# Fitting a nanobody to the bacterial system killer suppression protein

A methionine sits in the middle of a helical patch on the bacterial system killer suppression protein, offering a flexible, nonpolar side chain between two arginines. This patch was the site for a nanobody (VHH) of 113 residues, whose variants were each made from the best design so far and compared with it. All structures and binding outcomes here were computed, and none was measured.

Target sequence: MDINFATQKLTKIFNSEKLLRKEYGSENVRIIIRRMMVLRAAPTLEDVSHRPPERRHELKRARKGKFTVDLKQPYRLIFKPNHKPLPKKDDGGIDIKRVTAITILGVEDYH

Starting nanobody: DVQLQASGGGSVQAGGSLRLSCVASQNILTKYVNGWYRQVPGSQRERVALIYKDFSVYAGSVEGRFTISRDNAKNSIYLQMNNLKPEDSAVYYCRAYDKRSYWGQGTQVTVSS

Residues are numbered sequentially along each chain, with no antibody numbering scheme. The methionine was the target's M37. At the start, the nanobody's CDR2 surrounded it with L50, Y52, F55 and V57, while the backbone of S56 made a hydrogen bond to target R34. In CDR3, R95 hydrogen-bonded to the backbone of target A41, and Y97 lay against target R40.

## V57Y

V57Y gave a predicted loss in affinity. The nanobody's V57 had nestled among target R34, M37 and V38, but with tyrosine there the model could not place the binder reliably. A long aromatic side chain may have been too much for a space that suited a short, branched one.

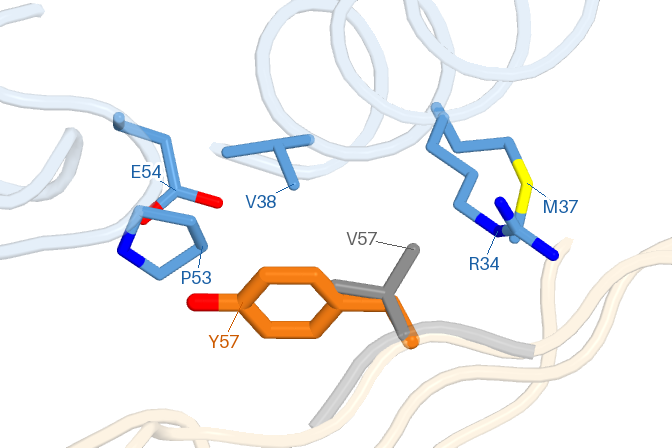
V57Y laid onto the earlier pose near target R34, M37 and V38, with the old side chain gray, the new one orange and target residues blue. Here and below, any dashes link polar atoms that lie close in one sampled model; only those that persist from model to model count as bonds in the text.

## V57W

With V57W, predicted affinity decreased sharply. Valine's contacts with target R34, M37 and V38 gave way to an uncertain binding arrangement. Tryptophan is bulkier than tyrosine, so the larger loss was consistent with crowding.

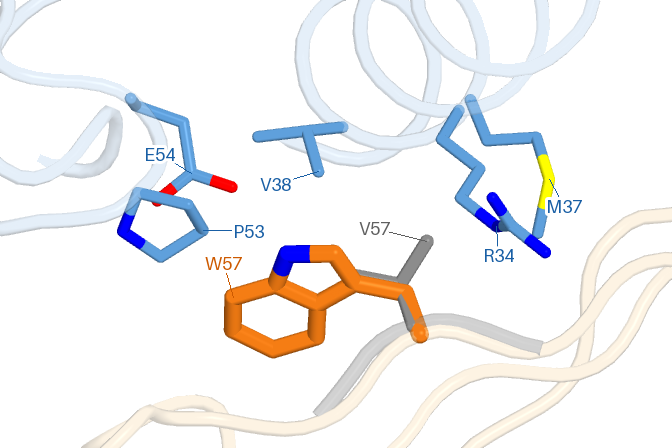
V57W laid onto the earlier pose, with target R34, M37, V38, P53 and E54.

## L50Q/F55K

The L50Q/F55K variant was predicted to bind far worse. Binder L50 had touched target M37 and A41, and F55 had covered target R30, I33 and M37. No dependable pose emerged for the variant. Both changes put polar groups against a largely nonpolar surface, and lysine could have brought a positive charge near R30, but their effects could not be separated.

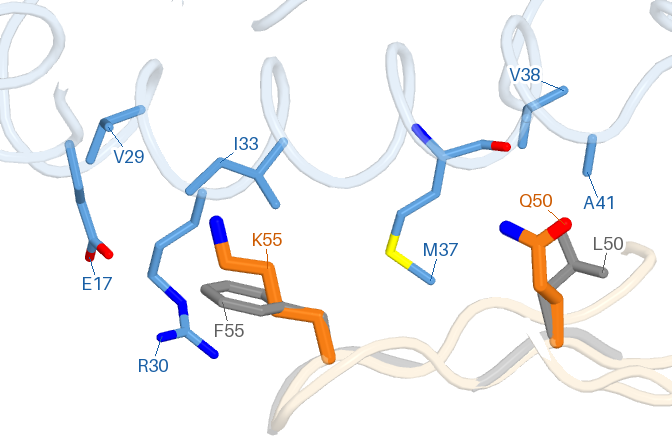
L50Q/F55K laid onto the earlier pose, with target residues including R30, I33, M37 and A41.

## F55Y

F55Y brought a predicted gain and became the best design so far. The binder's ring kept its contacts with target R30, I33 and M37, and now also reached R34 and E17, forming a hydrogen bond with E17. Tyrosine differs from phenylalanine only by a hydroxyl, which probably supplied a polar anchor without sacrificing the ring's fit.

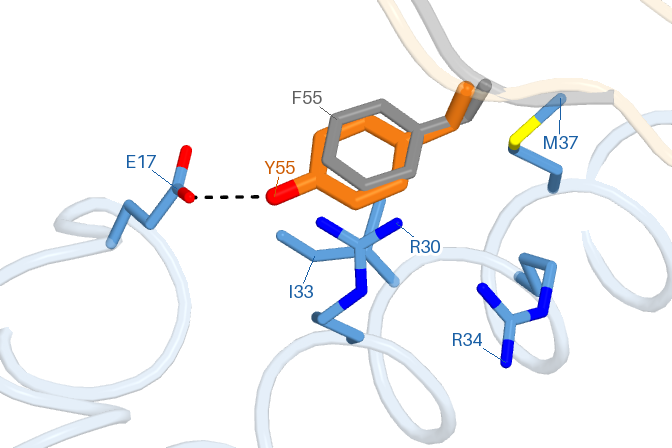
F55Y with target E17, R30, I33, R34 and M37.

## I51T

Predicted affinity was essentially unchanged by I51T, and the change was not kept. Isoleucine and threonine alike only grazed target M37, which suggested that this CDR2 side chain contributed little. A salt bridge appeared elsewhere, between binder R47 and target E54, without an evident benefit.

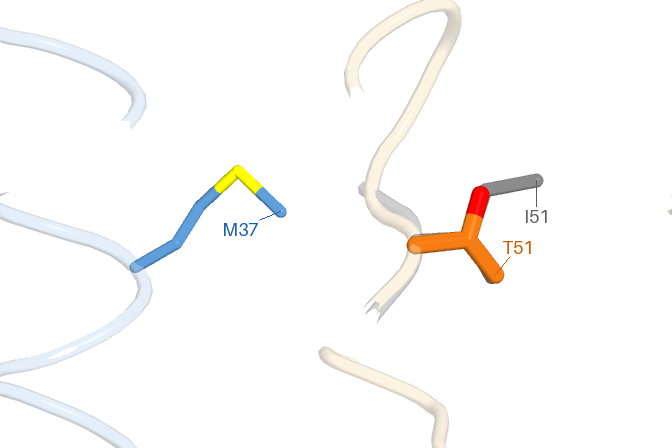
I51T beside target M37.

## V57G

V57G caused a large predicted loss. Where valine had filled the space by target R34, M37 and V38, glycine barely brushed M37, and binder Y55 lost its own contact with M37. The salt bridge from binder R47 to target E54 formed but did not compensate. Removing the side chain probably left a gap and loosened the neighboring part of CDR2.

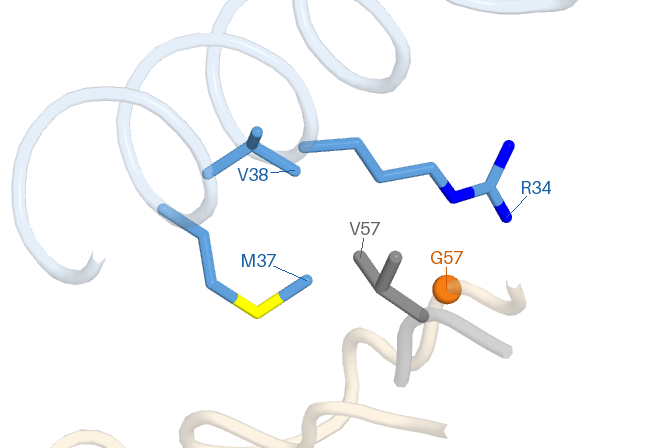
V57G with target R34, M37 and V38.

## L50F/Y52S

Predicted affinity fell steeply with L50F/Y52S. In the best design so far, binder L50 met target M37, V38 and A41, and Y52 leaned on M37. The variant docked differently, with F50 against target A41, A42, P43 and D47, and S52 making no consistent contact. Both positions had left the methionine, though either change could have caused the shift.

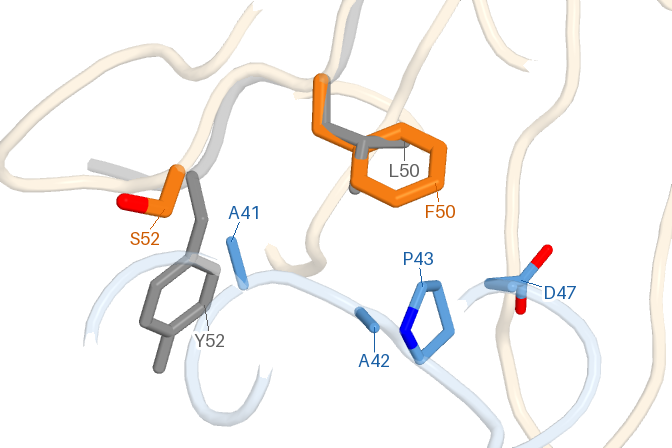
L50F/Y52S, with the old binder laid onto the new pose, near target A41, A42, P43 and D47.

## R95Y

The R95Y variant was predicted to bind much worse. The arginine in CDR3 had hydrogen-bonded to the backbone of target A41, and its replacement left the binder's placement unresolved. Arginine carries hydrogen-bond donors on a long, flexible arm, and a rigid tyrosine probably could not reproduce that geometry.

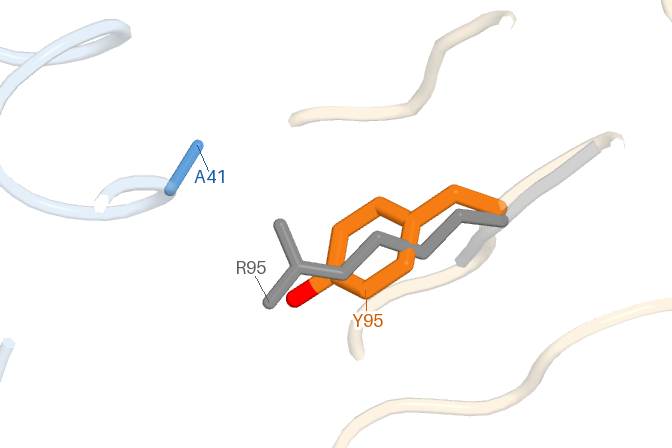
R95Y laid onto the earlier pose beside target A41.

## Y52V

Y52V made little difference to predicted affinity and was not carried forward. Binder Y52 had rested on target M37, whereas valine touched A41 in a different pose. The ring therefore seemed dispensable, although the similar outcome came from another binding arrangement.

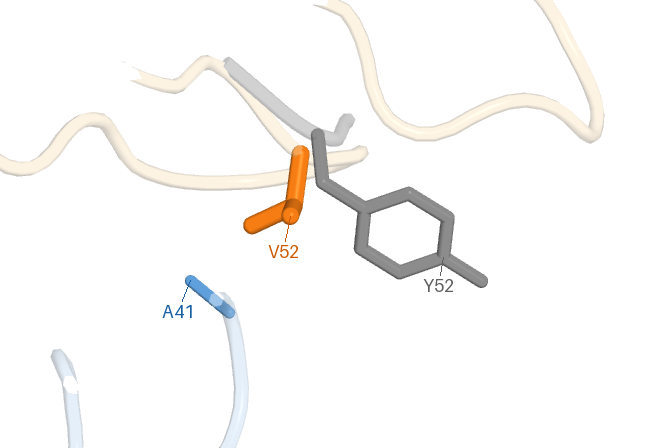
Y52V beside target A41, with the old binder laid onto the new pose.

## Y55L

A large predicted loss followed Y55L. Binder Y55 had hydrogen-bonded to target E17 and spread across R30, I33, R34 and M37, while the leucine variant had no convincing pose. Leucine is hydrophobic but has neither a flat ring nor a hydroxyl, so nonpolar character alone appeared insufficient.

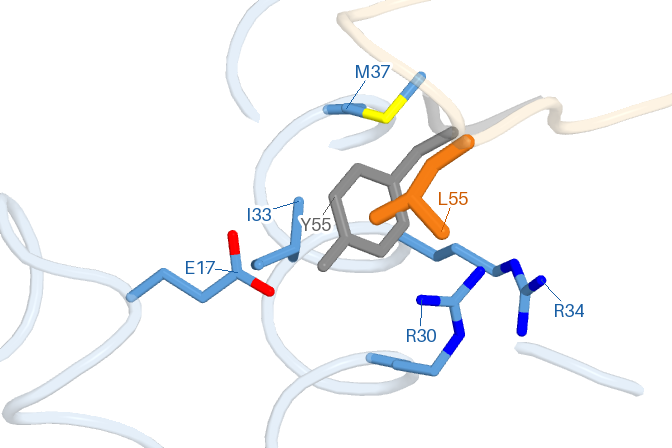
Y55L with target E17, R30, I33, R34 and M37.

## Y55L/V57K

Y55L/V57K was also predicted to bind far worse. It removed the tyrosine that reached target E17 and the valine that met target R34, M37 and V38, and the model found no trustworthy arrangement. Lysine might have been repelled by R34, but Y55L alone had already caused a large predicted loss. The variant showed only that V57K did not rescue it.

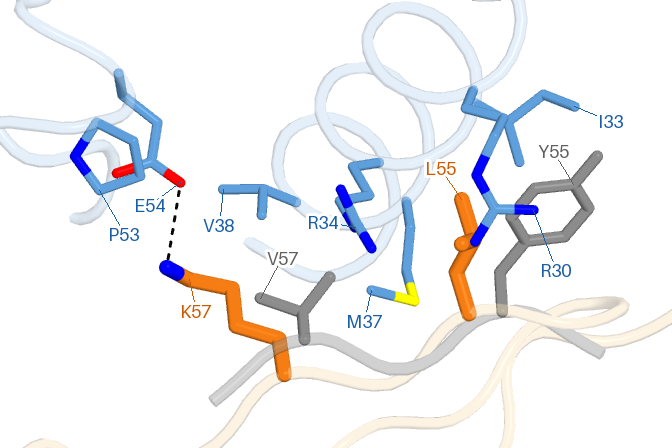
Y55L/V57K with target residues including R30, I33, R34, M37 and V38.

## Y52L

Predicted affinity decreased with Y52L. As with valine at this binder position, the pose changed, and tyrosine's contact with target M37 was exchanged for one with A41. The contacts did not explain why leucine fared worse than valine.

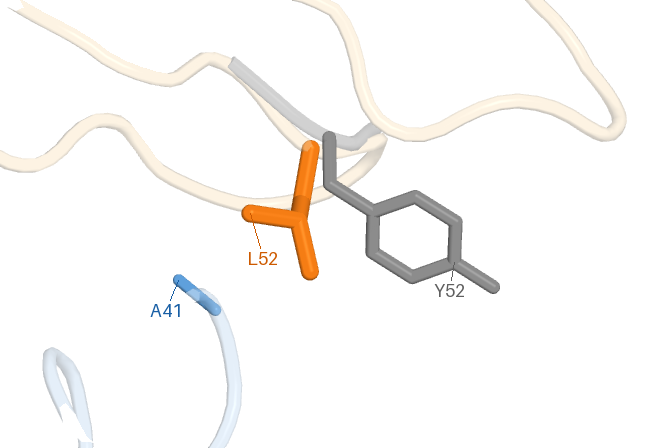
Y52L beside target A41, with the old binder laid onto the new pose.

## Y55A

Y55A led to a steep drop in predicted affinity. A methyl group could hardly replace binder Y55's hydrogen bond to target E17 or its coverage of R30, I33, R34 and M37, and the pose became uncertain. Together with Y55L, this pointed to a need for a broad aromatic side chain.

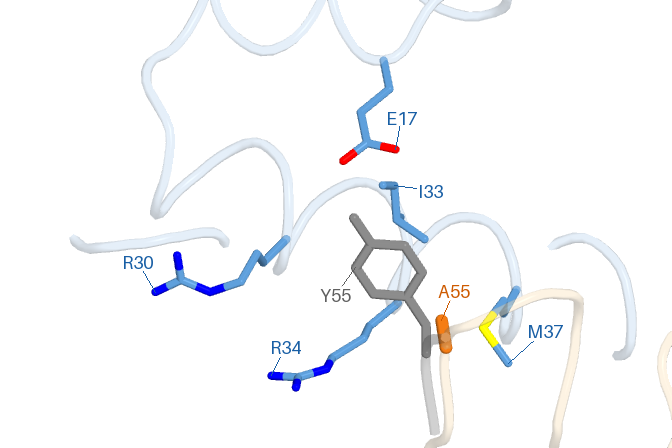
Y55A with target E17, R30, I33, R34 and M37.

## V57D

For V57D, the predicted loss was large. The binder's aspartate formed a salt bridge with target R34 and still touched V38, but it gave up valine's contact with M37 and sat near the like charge of target E54. Binder R47 also paired with E54. Charge repulsion, lost nonpolar contact and the cost of stripping water from a carboxylate probably outweighed the new salt bridges.

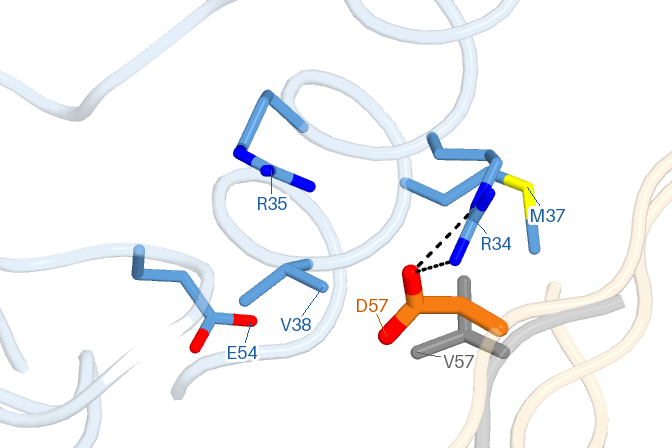
V57D with target R34, R35, M37, V38 and E54.

## V33I/S56T

The V33I/S56T variant was predicted to bind better and became the best design so far. In CDR1, V33 had only skimmed target M37 and A41, whereas the longer isoleucine pressed against M37 and R40. In CDR2, S56 had lain loosely by target R34 and M37 since F55Y was adopted, and T56 restored the backbone hydrogen bond to R34. The salt bridge from binder R47 to target E54 appeared too.

Isoleucine may have filled spare room, and threonine's branched side chain may have steadied the backbone. Neither change was tested alone, so the credit belonged to the pair.

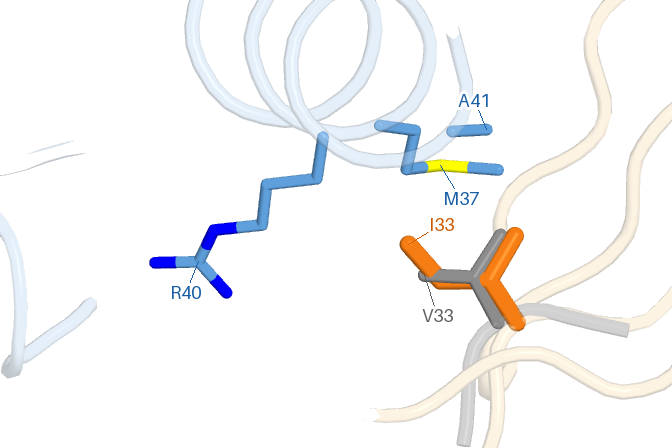
The V33I change with target M37, R40 and A41.

## Y55F

Returning to phenylalanine with Y55F lowered predicted affinity. The binder's ring still lay across target R30, I33, R34 and M37, but the hydrogen bond to E17 was gone. This isolated the hydroxyl and supported the inference that its bond added to what the ring provided.

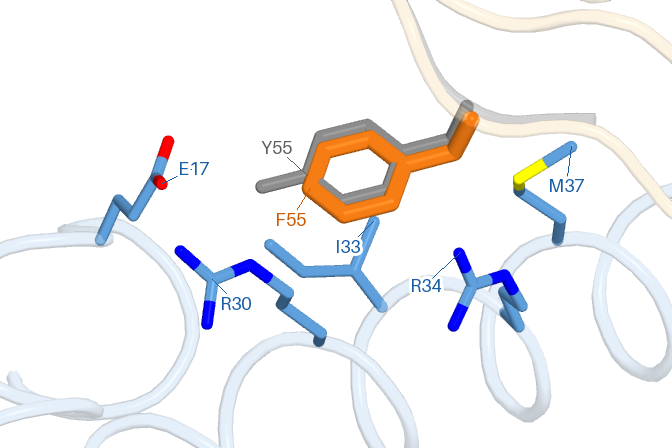
Y55F with target E17, R30, I33, R34 and M37.

## Y97I

Y97I produced a predicted gain and was carried forward. In CDR3, Y97 had hydrogen-bonded to the backbone of target R40 and touched R40 and A41, while isoleucine kept only the A41 contact. Elsewhere, binder Y55 settled against target E17 but drew away from R34, binder L50 left target V38, and the salt bridge from binder R47 to target E54 disappeared. A compact nonpolar side chain may have suited the small alanine, but the contacts did not clearly explain the gain.

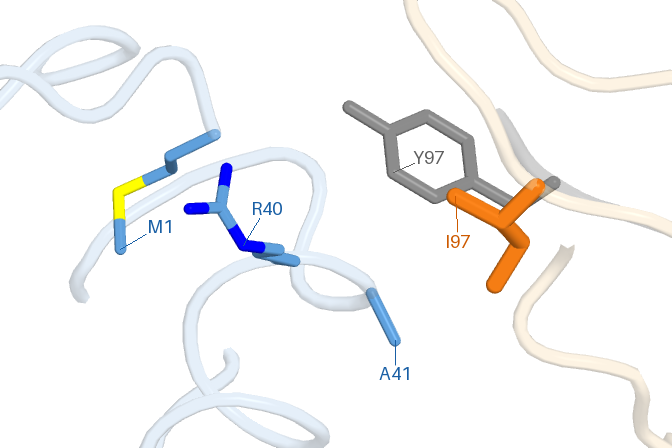
Y97I with target M1, R40 and A41.

## The resulting design

The best design overall carried V33I/F55Y/S56T/Y97I. It was predicted to bind far better than the starting nanobody, and its interface was modelled with confidence.

Final nanobody: DVQLQASGGGSVQAGGSLRLSCVASQNILTKYINGWYRQVPGSQRERVALIYKDYTVYAGSVEGRFTISRDNAKNSIYLQMNNLKPEDSAVYYCRAIDKRSYWGQGTQVTVSS

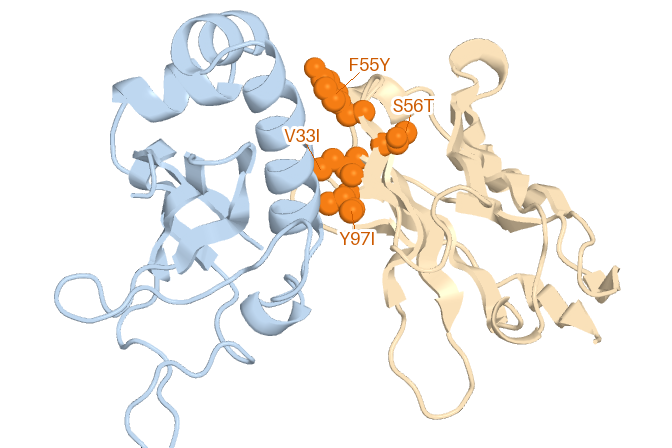
The final complex, with the target pale blue, the binder pale orange and the side chains that differ from the start as orange spheres.

## What this target wants from a binder

The predictions favored nonpolar cover around target M37, supplied by binder I33, L50, Y52, Y55 and V57, with hydrogen bonds at the edges. Binder position 55 did best with tyrosine, whose ring covered target R30, I33 and M37 while its hydroxyl reached E17. Position 57 favored the small, branched valine over aromatic bulk, glycine or a negative charge.

Near target A41, the predictions favored keeping binder R95 for its hydrogen bond to the backbone and using isoleucine at 97. Binder I33 and T56 were favored as a pair, with T56 bonding through its backbone to target R34. Position 51 tolerated threonine, and 52 tolerated valine in another pose. L50 was replaced only in double changes, both with large predicted losses.

The modelled outcomes argued against removing the ring at binder position 55, changing the size of 57, or trading nonpolar contact with target M37 for a salt bridge. The bridge to target E54 came and went without tracking predicted affinity, and a close fit around the methionine appeared to matter more.